# Designing a minibinder for a bacterial HTH iclR-type domain-containing protein

The target is a bacterial HTH iclR-type domain-containing protein.

Target sequence: MPLLDQKKNKSFLLVLNQLKQIDPEFPIQYAICLAEIAECEGCSLTDLSEKTGLALSTVSRIVGALSNYRQKGEAYGLVDMRVSETERRKKELFLTEKGLHTLTKILSSFE

Starting binder: SRDELKDEVYELYKKDPKAFYKLFDKVMGDDGGDDDDDDDADDDDDDDGDDDDADDADAAAFNAFDFGFFEDLLDDDDFMEEFLDKLAAYLS

Backbone model:
């Protein structure tokens, strides 16, 4: 039976602790959406809904929470919803500078 | 008609945002069973102090966001198209 890789397991714990630094109750669906947006900057809310399997209203609320729209509670400021340069009635998702910094710190746990 | 439905959505949002948010959540939200015939009457604490905020709690799903949040969603053509498709199916 192969031994569990303790170095990778410690990296996993560090990642989880970094997520808790964002918010002690940071939902896993928020982390998933953050990672999906980072993988495909420029995707739409509809694309995110398809990639995650979450309802469109659910990803919309998550994106709202991850952005600066939230006035009550934690406005994370990690994601930005921008008007497409090519289709003016289309919104596209990107990381903010804070989002890139935060995700870079999380990913540094793997090294 | 589709145009009439779109106009009704905008008018409802402007006239009665709480009612709009309830409709939006019902149409676009996860509906893992809206069999709400069971009454949760077996909770044993009657806190009827200032608990008239139940309507505000239903609207609070989107009440935590800035006013621009929903206007940005409705201004997205792909989002609006999907919302209107689901709303039309919901009403049929």
């Amino acid at each position: 039976m192969p031994l569990l890789d303790q170095k990778k397991n410690k990296s996993f714990l560090l990642v989880l602790n970094q997520l808790k630094q964002i918010d002690p109750e940071f939902p896993i669906q928020y982390a998933i959406c953050l990672a999906e947006i980072a993988e495909c900057e420029g995707c739409s809310l509809t694309d995110l809904s398809e990639k995650t399997g979450l309802a469109l209203s659910t990803v919309s609320r998550i994106v709202g929470a991850l952005s600066n729209y939230r006035q009550k509670g934690e406005a994370y400021g990690l994601v930005d919803m921008r008007v497409s340069e090519t289709e003016r009635r289309k919104k596209e998702l990107f990381l903010t500078e804070k989002g890139l910094h935060t995700l870079t710190k999380i990913l540094s746990s793997f090294e | 008609s589709r145009d009439e439905l779109k106009d009704e959505v905008y008018e409802l949002y402007k006239k009665d945002p709480k009612a709009f948010y309830k409709l939006f959540d019902k149409v676009m939200g996860d509906d893992g069973g809206d069999d709400d015939d069971d009454d949760d009457a077996d909770d044993d604490d009657d806190d009827d102090g200032d608990d008239d905020d139940a309507d505000d709690a239903d609207a609070a799903a989107f009440n935590a966001f800035d006013f621009g949040f929903f206007e940005d969603l409705l201004d997205d053509d792909d989002f609006m198209e999907e919302f209107l498709d689901k709303l039309a199916a919901y009403l049929s």

All structures and effects described here are computed by a model rather than measured.

## Design 1: Y10F and D78F

This pair is predicted to impair binding. In the starting binder, Y10 in helix 1 grazes target R89, while D78 in helix 6 lies beside target T46, R89 and K90. The variant cannot be placed reliably. Losing polar groups near these basic residues may be the cost.

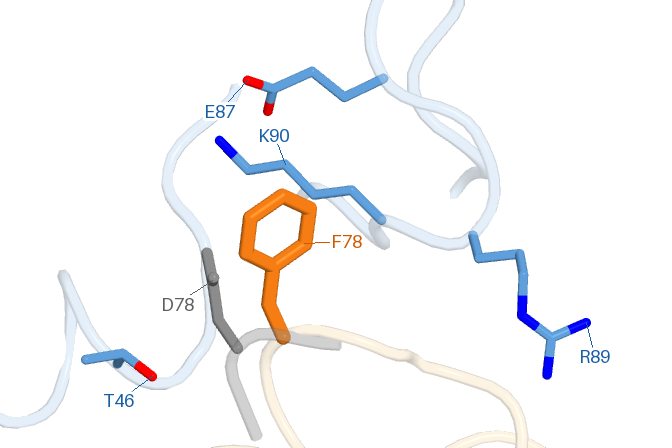
D78F is shown with the old side chain in gray, the new one in orange, and target T46, E87, R89 and K90 in blue. Dashes in these pictures mark polar contacts in a single prediction; the discussion ignores those that don't recur across predictions.

## Design 2: D25Y, A64G and L74I

Computed binding goes down, so the start remains the running best. Binder D25 in helix 2 had formed a salt bridge with target R61, which tyrosine cannot replace. Binder A64 had made backbone hydrogen bonds to target Q71 and K72, and L74 had brushed target R89. Without a dependable pose, the cause stays open.

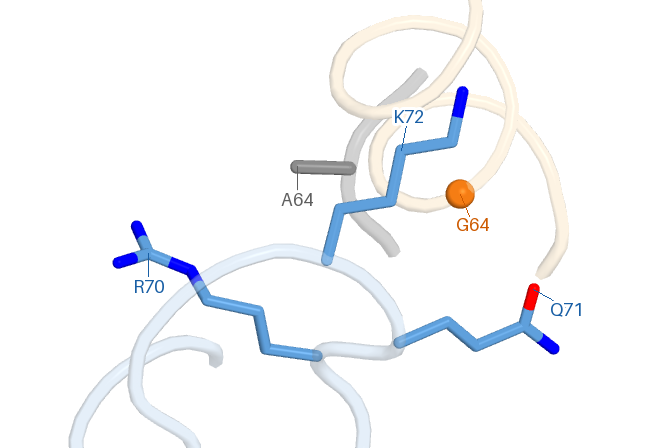
A64G is laid onto the earlier pose beside target R70, Q71 and K72.

## Design 3: M28A, D44I and F62E

Together these are predicted to improve binding, giving a new running best. In helix 2, A28 gives up methionine's packing on target S57 but makes backbone-to-backbone hydrogen bonds with target L56 and S57, perhaps because a small side chain allows a closer approach. F62E in helix 4 removes packing on target R61, and loop position 44 has no steady contact before or after. Elsewhere, binder F24 gains packing on target S60, and A64 loses its backbone bonds. No one substitution can take the credit.

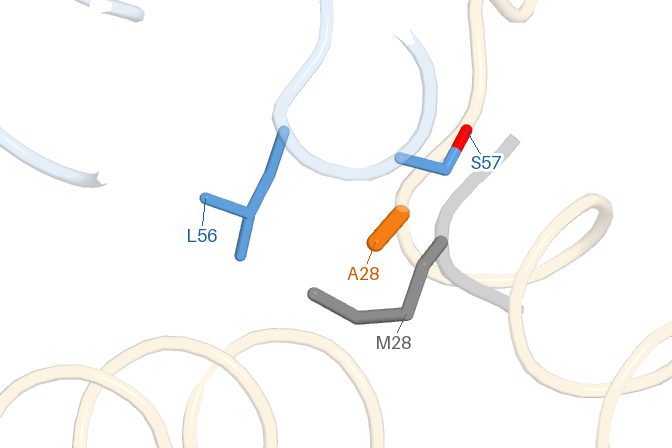
M28A appears with target L56 and S57.

## Design 4: A64G and F65S

These helix 4 substitutions are predicted to be neutral and are not kept. Serine loses the ring's packing on target R61, and glycine loses a faint contact with target R70 and Q71. Neither contact seems essential at this stage.

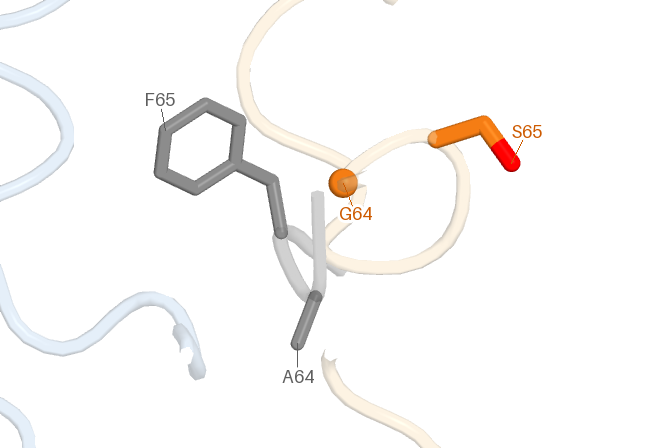
F65S and A64G are shown with the old binder laid onto the new pose and no target residue close enough to draw.

## Design 5: A64Y, D66S and F69W

Computed binding hardly moves, and the running best stands. In helix 5, W69 packs on target V63, G64, Y69 and M81 as phenylalanine did, and hydrogen-bonds to the backbone of target S60. This patch appears to accept a larger ring. Binder positions 64 and 66 make little or no contact either way.

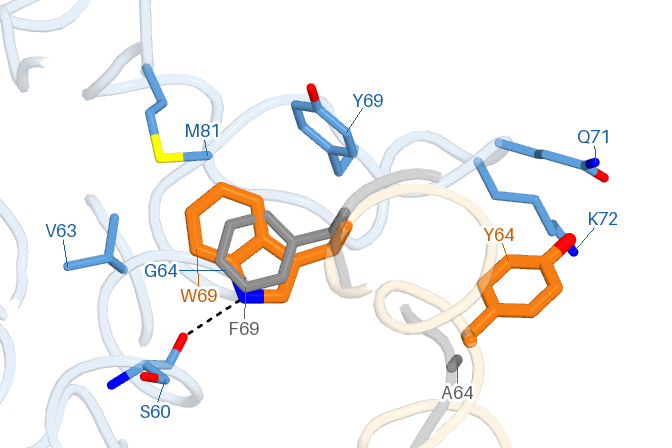
F69W and A64Y are drawn among target S60, V63, G64, Y69, Q71, K72 and M81.

## Design 6: N63Y, A64G and D66Y

By the model, this design is more likely to bind, and it becomes the running best. Binder N63 and D66 had no steady contacts. Now Y63 in helix 4 hydrogen-bonds through its backbone to target R61, and loop residue Y66 packs on target G64 and A65. Such small target residues plausibly leave room for a ring to lie against their helix. Binder G64 only grazes target R61, though the three contributions cannot be separated.

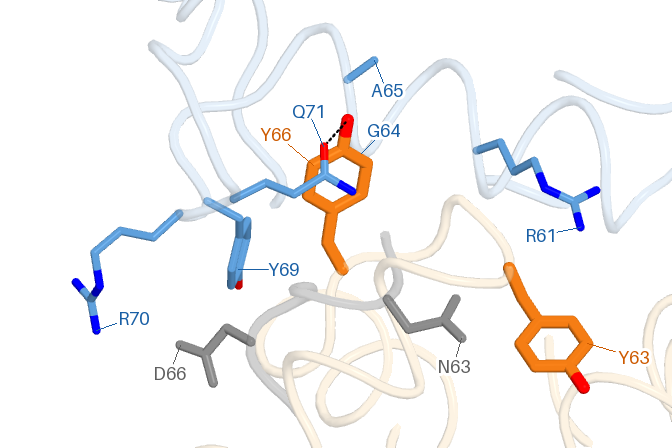
D66Y and N63Y are shown near target R61, G64, A65 and Y69, with the old binder laid onto the new pose.

## Design 7: G68Y

This loop substitution is predicted to be strongly damaging. The new tyrosine packs on target Y69, which glycine only brushed, but binder Y66 loses target G64, F24 loses target L56, and Y10 loses a hydrogen bond to target R89. Glycine may permit a loop shape that these other contacts depend on.

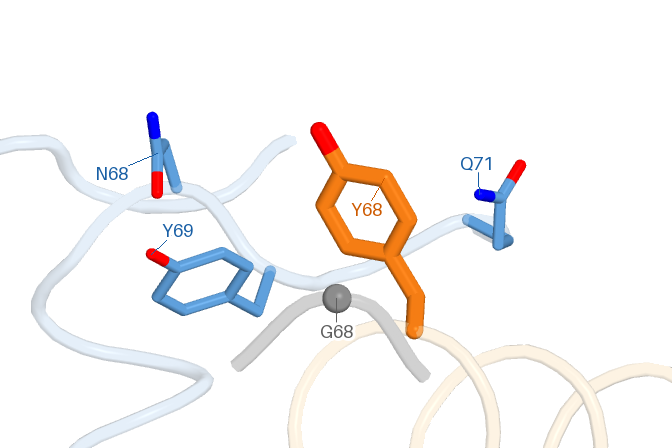
G68Y sits beside target N68, Y69 and Q71.

## Design 8: F65Y, Y66H and F83Y

The trio is predicted to be tolerated, with no clear gain, and is not carried forward. Binder Y65 adds a hydrogen bond to target R61. H66 still packs on target G64 and hydrogen-bonds to target Q71 and the A65 backbone. In helix 6, Y83 loses a faint contact with target L56. New hydrogen bonds need not pay, since polar groups must give up water to form them.

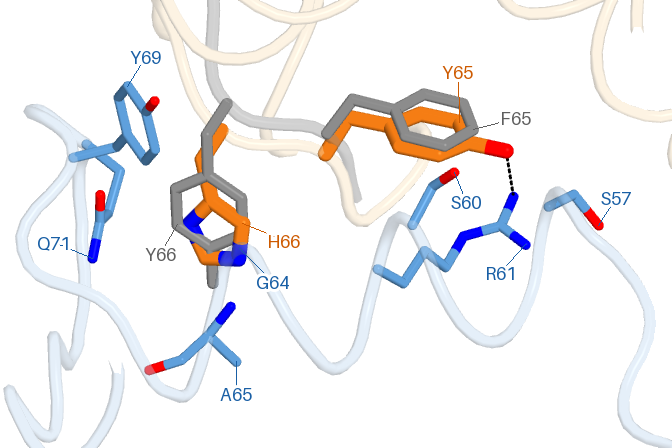
Y66H and F65Y appear with target R61, G64, A65, Y69 and Q71.

## Design 9: F65Y and K86Y

Computed binding goes down sharply, and no trustworthy pose emerges. Binder F65 had packed on target R61, and K86 in helix 6 had lightly touched target L56. Because F65Y was tolerated in design 8, suspicion falls on the bulky ring at position 86, although the accompanying substitutions differ.

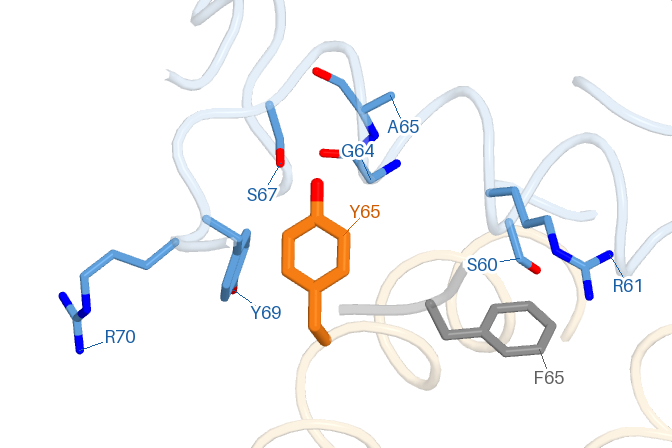
F65Y is laid onto the earlier pose near target S60, R61, G64 and A65.

## Design 10: E62N and E82T

The predicted effect is neutral, leaving the running best unchanged. In helix 6, the shorter T82 trades packing on target L56 for a hydrogen bond to target T46. Nearby, binder D78 exchanges its salt bridge with target K90 for hydrogen bonds to target S44 and T46, so gains and losses may cancel. Binder position 62 has no steady contact in either form.

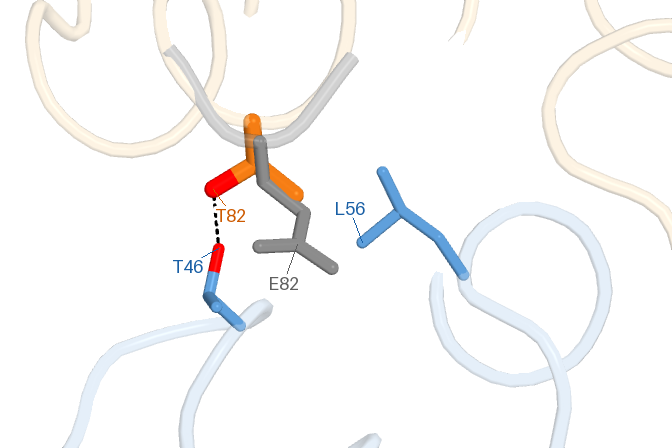
E82T is drawn with target T46 and L56.

## Design 11: G64A and L73D

The model finds this design far less likely to bind and cannot place it with confidence. Binder L73 in helix 5 had rested on target L45 and M81, and burying a charge against these hydrophobic residues is probably costly. Restoring alanine at binder position 64, near target R61, may also contribute.

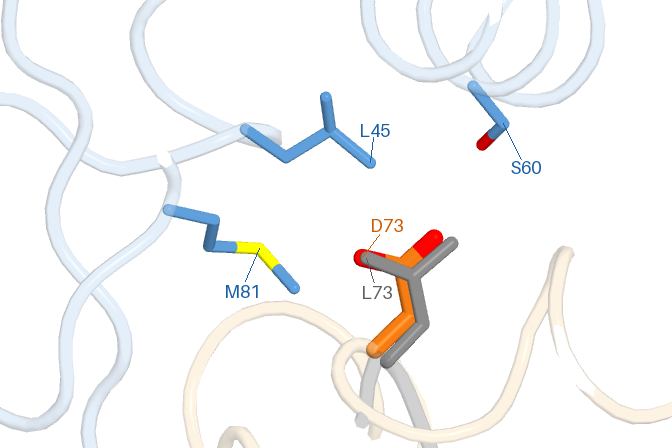
L73D is laid onto the earlier pose beside target L45, S60 and M81.

## Design 12: L74P

Proline here is predicted to be highly deleterious. Binder L74 only skims target R89, and the variant has no reliable pose, so contacts explain little. Proline lacks the backbone hydrogen used in helical bonding and may distort helix 5.

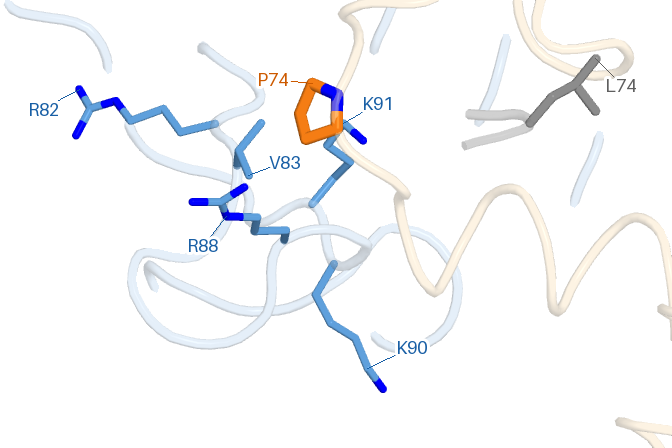
L74P is laid onto the earlier pose near target R82, V83, R88, K90 and K91.

## Design 13: F65L and L74K

This pair is predicted to impair binding severely, leaving the pose uncertain. F65L removes a ring from beside target R61, while L74K puts a positive charge near target R89. Repulsion or a disturbed helix 5 is plausible, but neither substitution is tested alone.

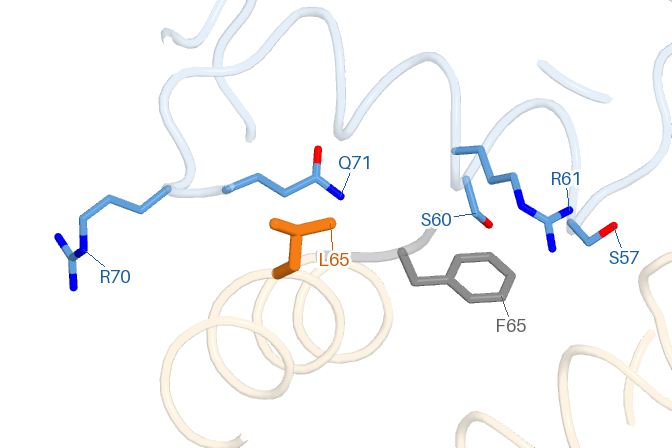
F65L is laid onto the earlier pose among target S57, S60, R61, R70 and Q71.

## Design 14: F65S and E82T

Computed binding goes up, making this the running best. Binder position 65 leaves target R61 and, as serine, makes a backbone hydrogen bond with target Q71. Target R61 instead gains a salt bridge from binder E62 and a hydrogen bond to its backbone from Y66. Binder T82 again bonds to target T46. Both substitutions appeared earlier in neutral designs, so their value seems to depend on the surrounding sequence.

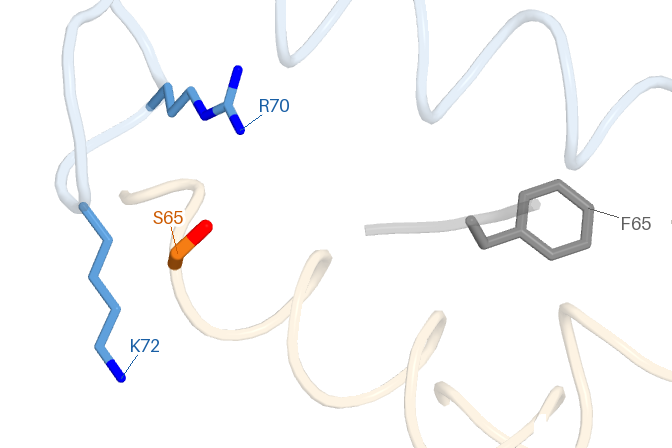
F65S is shown near target R70 and K72, with the old binder laid onto the new pose.

## Design 15: D30P

This substitution is predicted to be beneficial and joins the running best. In the loop after helix 2, proline packs on target A55, which aspartate scarcely reached. Its nonpolar ring suits alanine's methyl group and may also stiffen the loop.

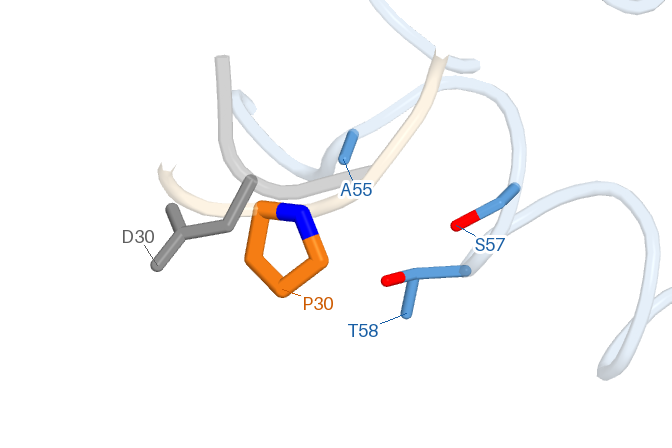
D30P appears beside target A55, S57 and T58.

## Design 16: D39A

Computed binding stays about level, and the substitution is not kept. Neither residue at this binder loop position makes lasting contact with the target, which fits the lack of effect.

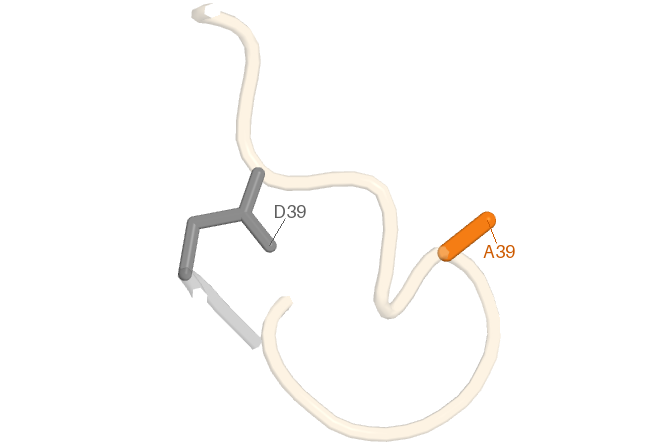
D39A is shown with the old binder laid onto the new pose and no target residue within drawing range.

## Design 17: F70M

Methionine here is predicted to be very damaging. Neither side chain at this helix 5 position steadily touches the target, yet binder F24 loses target L56, and Y66 loses its hydrogen bonds to the backbone of target R61 and A65. The phenylalanine may brace the binder from within.

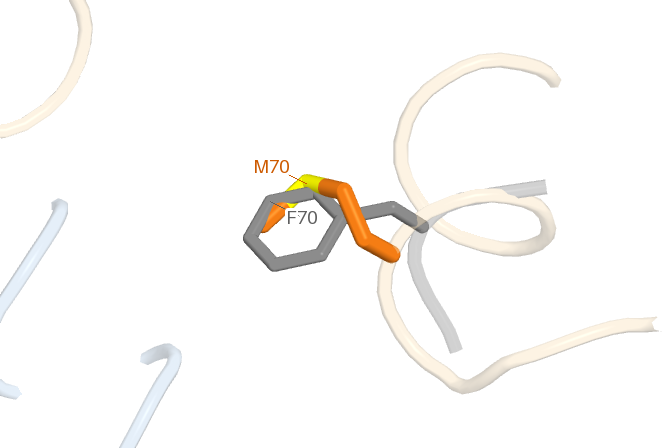
F70M is shown with no target residue near enough to draw.

## Design 18: A60I, F67Y and F70M

This combination is less likely to bind, by the model, so the running best holds. Loop residue Y67 keeps phenylalanine's backbone bond with target Y69 and its packing on target Q71. Binder positions 60 and 70 make no steady contact. Binder F24 and Y66 lose contacts much as in design 17, which points to F70M.

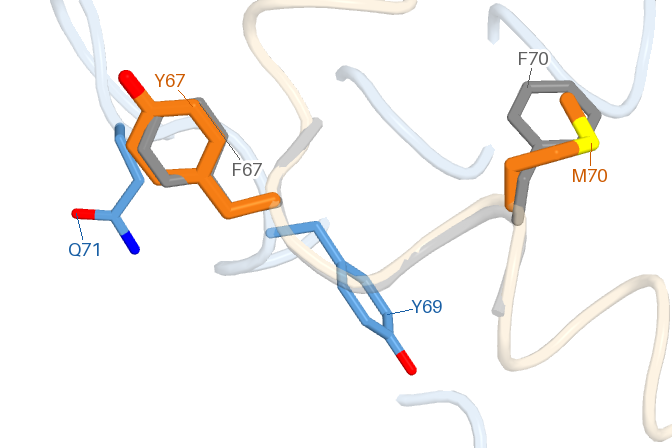
F67Y and F70M are drawn with target Y69 and Q71.

## The final design

Design 15 is the overall best, with a confidently modelled interface and far better predicted binding than the start. It carries M28A, D30P, D44I, F62E, N63Y, A64G, F65S, D66Y and E82T.

Final binder: SRDELKDEVYELYKKDPKAFYKLFDKVAGPDGGDDDDDDDADDIDDDDGDDDDADDADAAAEYGSYFGFFEDLLDDDDFMETFLDKLAAYLS

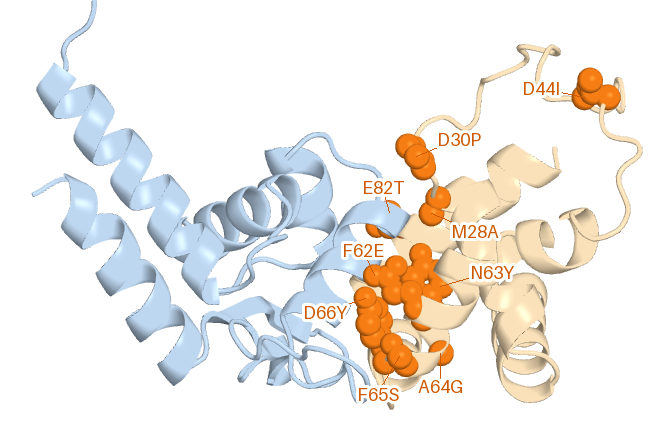
The final complex shows the target in pale blue and the binder in pale orange, with side chains that differ from the start as orange spheres.

## What this target wants from a binder

Along target A55 to S60, the predictions favor close, nonpolar packing from binder F24, a small residue at 28 and proline at 30. Of the retained substitutions, only that proline is tested alone.

Across target R61 to Q71, they favor aromatic rings at binder positions 63, 66 and 69, with backbone hydrogen bonds from 65 and 67. Hydrophobic binder residues L73 and F79 together cover target L45, L56 and M81. Acidic D75 and D77 meet the target's basic R89 to K91 stretch, while binder D78 and T82 hydrogen-bond to target T46.

The predictions argue against tyrosine at binder position 68, methionine at 70 and proline at 74, and less certainly against a charge at 73 or a bulky ring at 86. They favor keeping binder G68, F70 and L74, which hardly contact the target but may hold the contacting residues in place.